The target is a ricin B lectin domain-containing protein from Chromobacterium, possibly a single domain of it. Its site consists mostly of loops, with a few strand residues, and mixes aromatic side chains and prolines with charged groups, most of them basic.

Target sequence: MGFSSTSYFITSAYFPDYAIVADDSIRGARLSLQPFQNNFAALFNIDFDRGLFALATSGNQLVIAANEVADGSPLQLDLLPEPALPNQRWDVFSQPGDIVCLADRALAFGFGMEKIFPPTLRLRKLHPGRPPMWILRPMTVPGG

Starting binder, a helical minibinder of 84 residues: MRKEEYEKKFKEFDELYEKLKKLEGNLSPEEVDERDWLLEMVFIYMAAIGRLSVPDSPESEKYYFKLAEEELKEYEERVKKLER

Predicted structure:
């Protein structure tokens, strides 16, 4: 199965008006937590079989990746791999509410701890007491 | 919600942040893991409260403040366990 037909917002479980937003639609662009209403840079097409999160405005050419697989390392957009590499593949099923790195399952989507706003998306170590962080919300198409 | 209320709540989380930063030399490996994710969570609440003092999403203002009050109590308890 390929990329989803519906785009998703990767929303905060605690701040439902905020989602992961790409800072730009280019290779190497960082991601951060920002308001997502009317924000196309917050829309991701998801390939659940391969664990890929592609920026919809890139035409699925840019995916969320960890070029350095370590606690605190930044996440960024990178070119869609062929074949898909574990540091660009994510598991949303084994730890509900977390988006886990397949290159190191001790690591998941989280945030930098510097007092810099908006918060940047980084790999963070999973912890048994860590609350669920994310809800994948499909884009709602107005009825009519 | 008044700006003073937001700034007070922000300051309460900022005080927890500073307490957590001071602990970095005396923790077991498990306590380091707990301390690090508490830093992440406390910082996320500081970010949310900072945005509440700038009205970017007025419909969520009440929700975020209530959530911050509840979570502040939990995080204060967890930090006290780390401080022994």
């Amino acid at each position: 199965m390929g990329f989803s037909s519906t785009s998703y917002f990767i929303t905060s479980a605690y701040f439902p008006d905020y989602a992961i937003v790409a800072d730009d639609s280019i290779r190497g662009a960082r991601l951060s937590l920002q308001p997502f209403q009317n924000n196309f840079a917050a829309l991701f097409n998801i390939d659940f079989d391969r664990g890929l999160f592609a920026l919809a405005t890139s035409g699925n050419q840019l995916v969320i990746a960890a070029n350095e697989v370590a606690d605190g390392s930044p996440l960024q957009l990178d070119l869609l791999p062929e074949p898909a590499l574990p540091n660009q593949r994510w598991d949303v099923f084994s730890q509900p509410g977390d988006i886990v790195c397949l290159a190191d399952r001790a690591l998941a989507f989280g945030f930098g701890m510097e007092k810099i706003f908006p918060p940047t998306l980084r790999l963070r170590k999973l912890h048994p007491g860590r609350p669920p962080m994310w809800i994948l919300r499909p884009m709602t198409v107005p009825g009519g | 919600m008044r700006k003073e209320e937001y700034e007070k709540k922000f300051k309460e989380f900022d005080e927890l942040y500073e307490k957590l930063k001071k602990l970095e030399g005396n923790l077991s490996p498990e306590e380091v893991d707990e301390r690090d994710w508490l830093l992440e969570m406390v910082f996320i609440y500081m970010a949310a409260i900072g945005r509440l003092s700038v009205p970017d999403s007025p419909e969520s203002e009440k929700y975020y403040f209530k959530l911050a009050e509840e979570e502040l109590k939990e995080y204060e308890e967890r930090v006290k366990k780390l401080e022994r």

All structures and changes in binding here are predicted by computation, not measured. Each candidate is made from the best design so far, called the parent, and compared with it. Mutations always refer to the binder.

Q: Binder Leu67, on helix 3, grazes target Tyr14 and Phe15. How does L67R fare?

A: It ranks about level with the parent, so leucine stays. Arginine lies against target Tyr14 and hydrogen-bonds to the Ala13 backbone, gains perhaps offset by the cost of partly burying a charge.

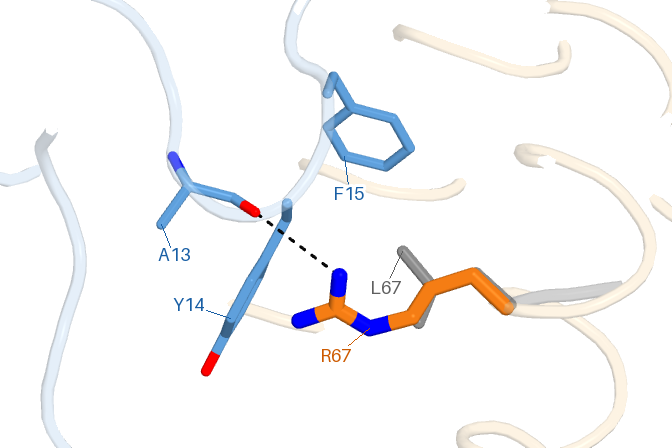
L67R, with the old side chain gray, the new one orange, and target Ala13, Tyr14 and Phe15 blue. Dashes in these pictures mark polar contacts in a single prediction; the discussion ignores those that don't recur across predictions.

Q: On helix 2, binder Ile44 nestles against target Phe15, Phe111 and Pro119. What does I44L do?

A: This candidate ranks higher and becomes the parent. Leucine keeps both phenylalanine contacts, and binder Tyr63 gains a hydrogen bond to the target Tyr14 backbone. Branching farther from the backbone, leucine probably suits the helix better while still covering this hydrophobic patch.

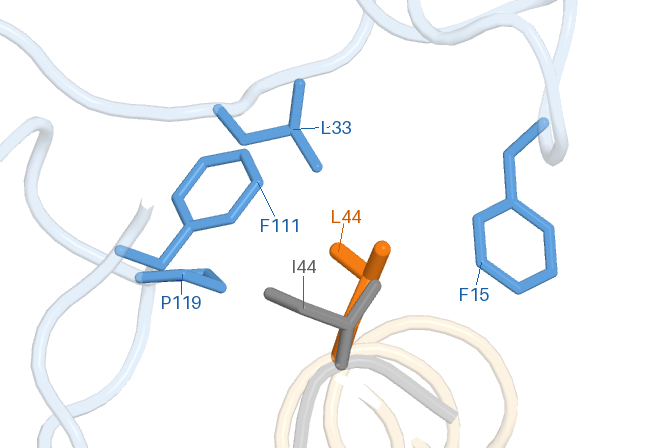
I44L beside target Phe15, Leu33, Phe111 and Pro119.

Q: Also on helix 2, binder Glu34 hydrogen-bonds to target His127, and binder Tyr45 rests against target Phe15. What follows from E34K + Y45R?

A: The pair ranks lower and is dropped. Lysine finds no steady partner, arginine only brushes target Tyr14 and Phe15, and binder Tyr63 loses its new hydrogen bond. Added positive charge near a basic site or lost aromatic packing could be responsible.

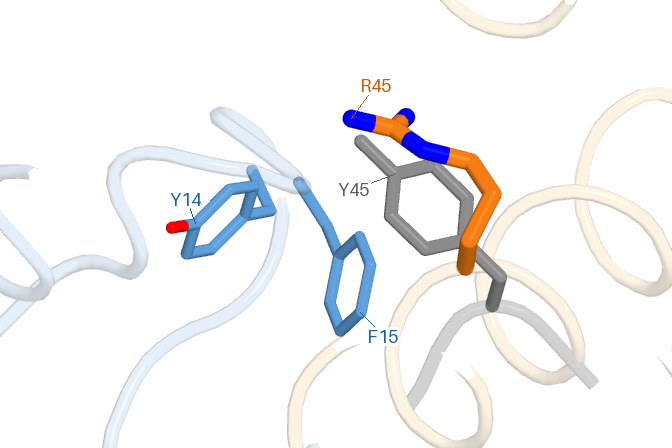
Y45R near target Tyr14 and Phe15.

Q: Binder Asp14, on helix 1, forms a salt bridge with target Lys115, while binder Ala48, on helix 2, touches target Phe15. Where does D14E + A48V land?

A: It ranks higher, and both mutations carry forward. Glutamate keeps the bridge, valine reaches target Tyr18 as well as Phe15, and binder Asp33 and Glu34 now pair with target Arg130. Fuller hydrophobic packing may help, but this comparison cannot separate the mutations.

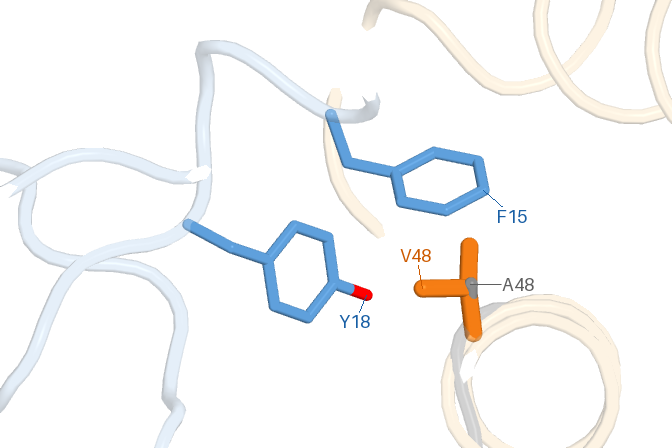
A48V with target Phe15 and Tyr18.

Q: Binder Asp33, on helix 2, hydrogen-bonds to target His127 and pairs with target Arg130. What is the effect of D33E?

A: The ranking is essentially unchanged, and the parent stands. Glutamate keeps the hydrogen bond and leans on the histidine but gives up the salt bridge, apparently an even trade.

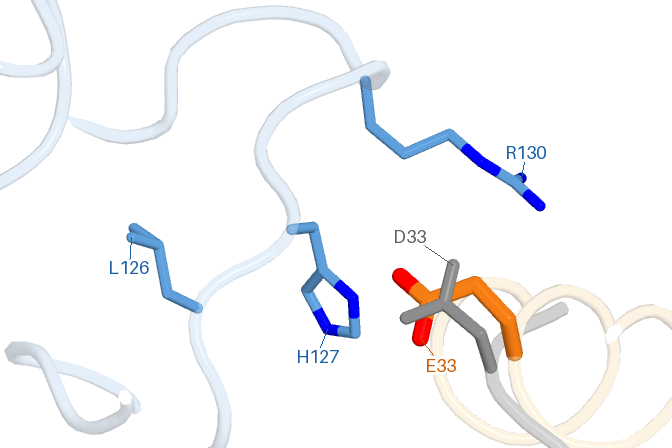
D33E alongside target Leu126, His127 and Arg130.

Q: A turn along the helix, binder Asp36 makes a salt bridge with target Lys125. How does D36E compare?

A: It ranks lower, so aspartate remains. Glutamate loses the bridge and merely skims target Met113, while binder Asp33 and Glu34 let go of target Arg130. The extra length seems to disturb a network of charge pairs.

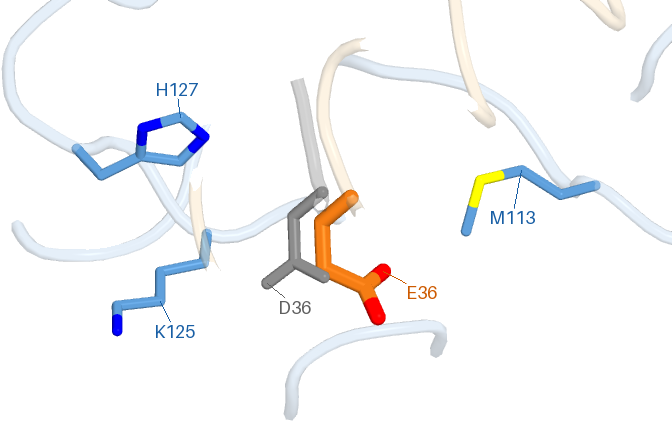
D36E with target Met113, Lys125 and His127.

Q: Binder Glu14 pairs with target Lys115. What happens with E14D?

A: Restoring aspartate ranks higher and gives a new parent. The bridge persists, and binder Asp33 switches from target Arg130 to Lys125. The shorter acid may sacrifice less flexibility in pairing, though the contacts leave this open. The design now differs from the I44L parent only by A48V, so valine earns the credit for the earlier gain.

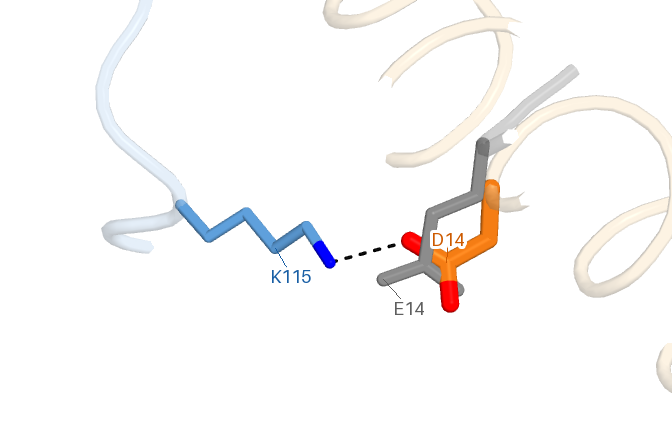
E14D next to target Lys115.

Q: On helix 2, binder Trp37 lies against target His127 and Arg130, and binder Val48 against target Phe15 and Tyr18. How does W37F + V48A rank?

A: Far lower, and neither mutation is kept. Phenylalanine retains tryptophan's partners and adds target Pro131, but alanine no longer reaches target Tyr18. Losing valine probably explains part of the drop; the smaller ring's share is unknown.

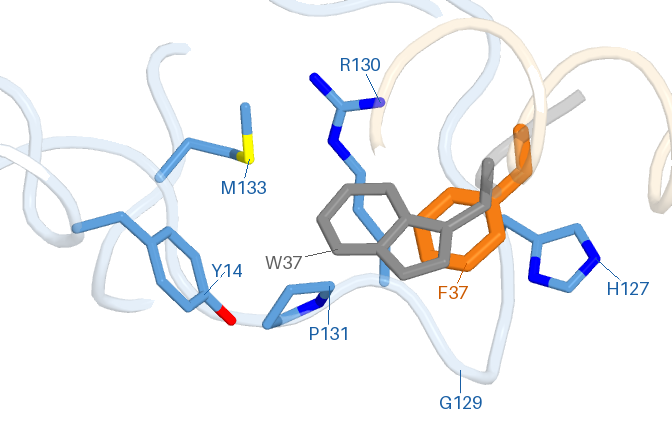
W37F among target Tyr14, His127, Arg130, Pro131 and Met133.

Q: From helix 2, binder Phe43 fits along the target loop between Gly112 and Pro119, and binder Arg51 touches target Phe117. What comes of F43Y + R51F?

A: The candidate ranks far lower and is set aside. Tyrosine hydrogen-bonds to the backbone of target Glu114 and Ile116, and the new phenylalanine meets target Tyr18, Gln34, Pro35 and Pro118. However, binder Leu52 loses target Tyr18 and Pro118. Burying a hydroxyl or displacing a neighbor may cost more than the new contacts return.

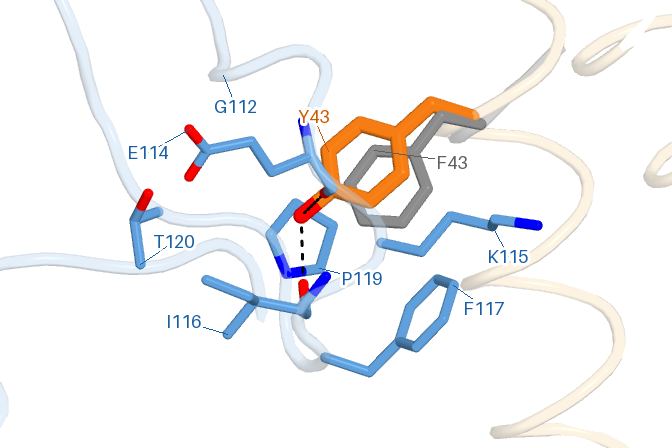
F43Y with target Gly112, Glu114, Lys115, Ile116, Phe117 and Pro119.

Q: Binder Tyr64, on helix 3, spans target Phe15 through Tyr18 and hydrogen-bonds to the backbone and side chain of target Asp17. What does Y64D do?

A: It ranks far lower, so tyrosine stays. Aspartate makes no lasting target contact. Losing the ring and its hydrogen bonds is the likely cause, possibly compounded by repulsion from target Asp17.

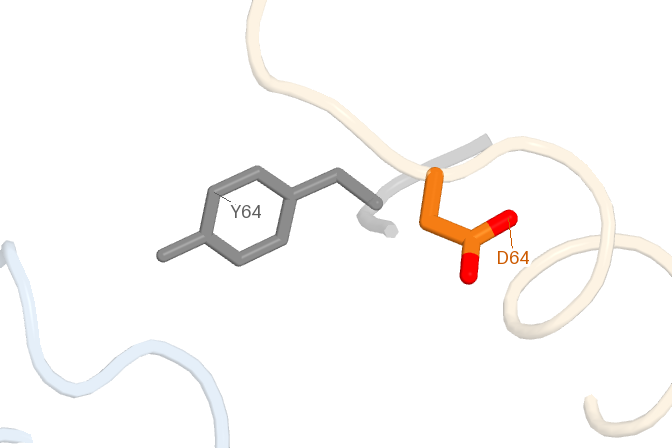
Y64D, with the parent binder superimposed on the candidate's pose.

Q: Binder Arg51 rests against target Phe117. How does R51V fare?

A: The two designs rank roughly alike, and arginine is retained. Valine touches the same ring, suggesting that nonpolar contact is enough here and the charge is dispensable in this parent.

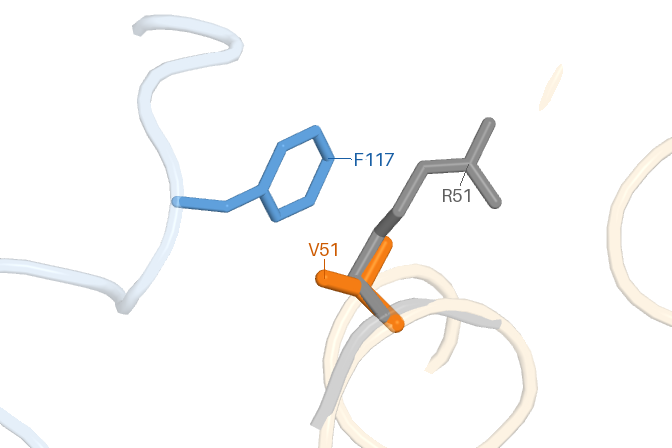
R51V beside target Phe117.

Q: In this parent, binder Leu67 sits against target Phe15. Where does L67F land?

A: Much lower in the ranking, leaving the parent in place. Phenylalanine holds no steady contact, and binder Leu44 and Leu52 both lose target Pro119. Since flexible arginine is tolerated here in the starting design, the trouble may be the ring's rigid bulk.

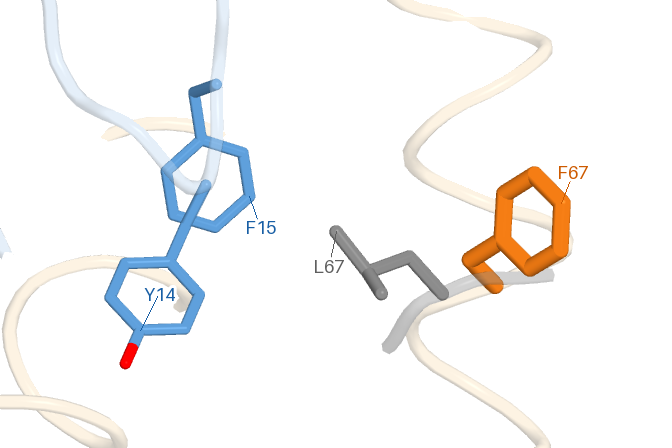
L67F near target Tyr14 and Phe15.

Q: Binder Glu34 currently has no steady target partner, while binder Tyr45 contacts target Phe15. What results from E34D + Y45V?

A: This pair ranks lower and is not adopted. Aspartate hydrogen-bonds to target His127, but valine scarcely reaches target Phe15. Both candidates that replace binder Tyr45 lose ground, hinting that its ring matters, though neither isolates it.

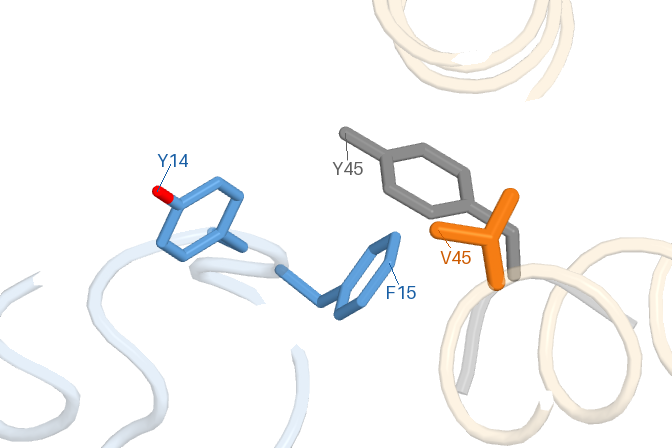
Y45V with target Tyr14 and Phe15.

Q: Binder Trp37 covers target His127 and Arg130. How does W37E compare with the parent?

A: It ranks lower, and tryptophan stays. Glutamate touches target His127 but forms no salt bridge with Arg130. A broad aromatic face seems to serve this spot better than a complementary charge.

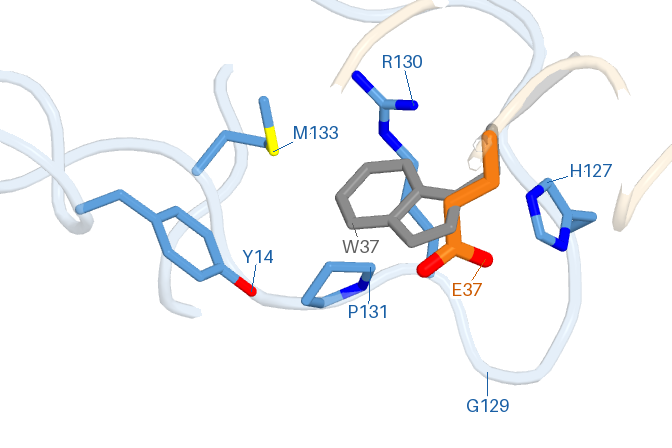
W37E among target Tyr14, His127, Arg130, Pro131 and Met133.

Q: Binder Tyr17, on helix 1, touches target Met113 and Lys115 and hydrogen-bonds to the former's backbone. What is the effect of Y17M?

A: Methionine ranks higher and is carried forward. It keeps only the target Lys115 contact, and binder Glu18 loses its bridge to that lysine. Meanwhile, binder Asp33 engages target His127 and Arg130, and binder Asp36 pairs with target Lys125, no longer close to target Asp71. The benefit may be indirect, with a slimmer side chain letting these charges settle.

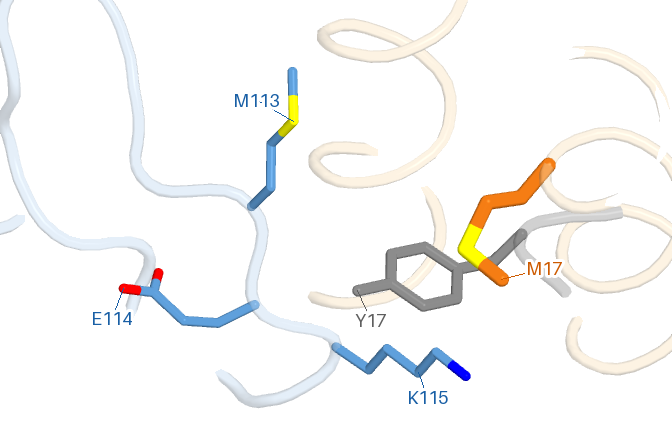
Y17M beside target Met113, Glu114 and Lys115.

Q: Binder Trp37 now meets target His127, Arg130 and Pro131. Binder Arg51 lies along target Tyr18, Pro35 and Phe117, hydrogen-bonding to the tyrosine. How does W37Y + R51M fare?

A: It ranks far lower and is discarded. The new tyrosine hydrogen-bonds to target Tyr14 but misses Pro131. Methionine touches target Tyr18, Pro118 and Pro119 without a hydrogen bond, and binder Met17 and Phe43 both lose target Lys115. Either mutation could be unsettling the wider interface.

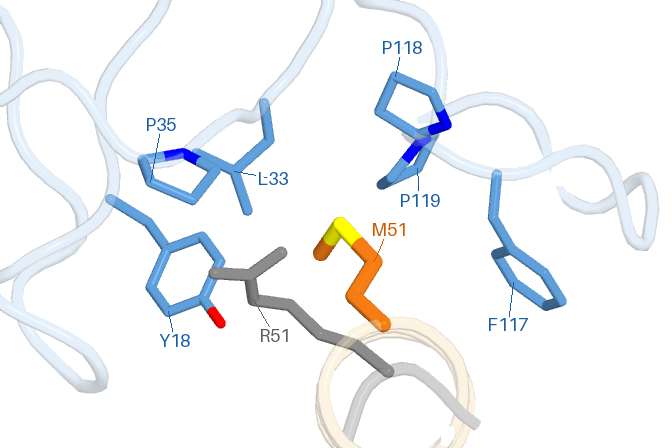
R51M with target Tyr18, Leu33, Pro35, Phe117, Pro118 and Pro119.

The best design overall carries Y17M + I44L + A48V. It ranks far higher than the start, and its interface is predicted with confidence.

Final sequence: MRKEEYEKKFKEFDELMEKLKKLEGNLSPEEVDERDWLLEMVFLYMAVIGRLSVPDSPESEKYYFKLAEEELKEYEERVKKLER

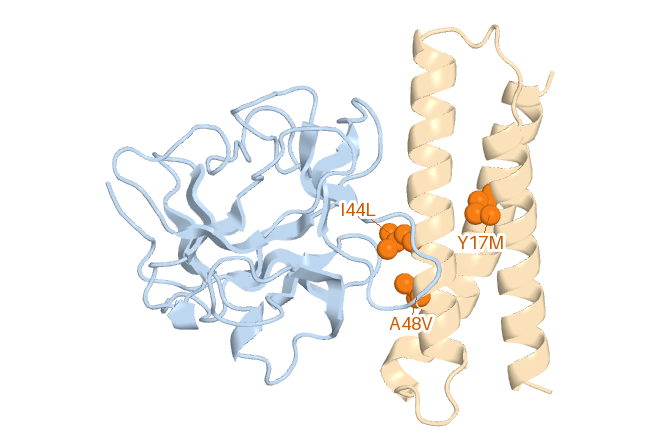
The final complex, with the target pale blue, the binder pale orange, and side chains that differ from the start as orange spheres.

The predictions favor a binder with a hydrophobic center on helix 2: leucine at 44 against target Phe15, Phe111 and Pro119, and valine at 48 against target Phe15 and Tyr18. On either side, they favor large aromatics, with binder Trp37 on the target His127 loop and binder Tyr64 hydrogen-bonded to target Asp17. Binder Phe43 and Tyr45 also look worth keeping, although that evidence comes only from paired mutations.

Around this center, short acids suit the target's lysines, with aspartate preferred to glutamate at binder positions 14 and 36. Position 33 accepts either acid, position 17 prefers methionine to tyrosine, and position 51 tolerates valine in place of arginine.

The changes to avoid are acids at binder positions 37 and 64, phenylalanine at 67, and a return to alanine at 48. Extra contacts alone do not ensure stronger predicted binding, so each side chain is best judged together with its effect on the rest of the interface.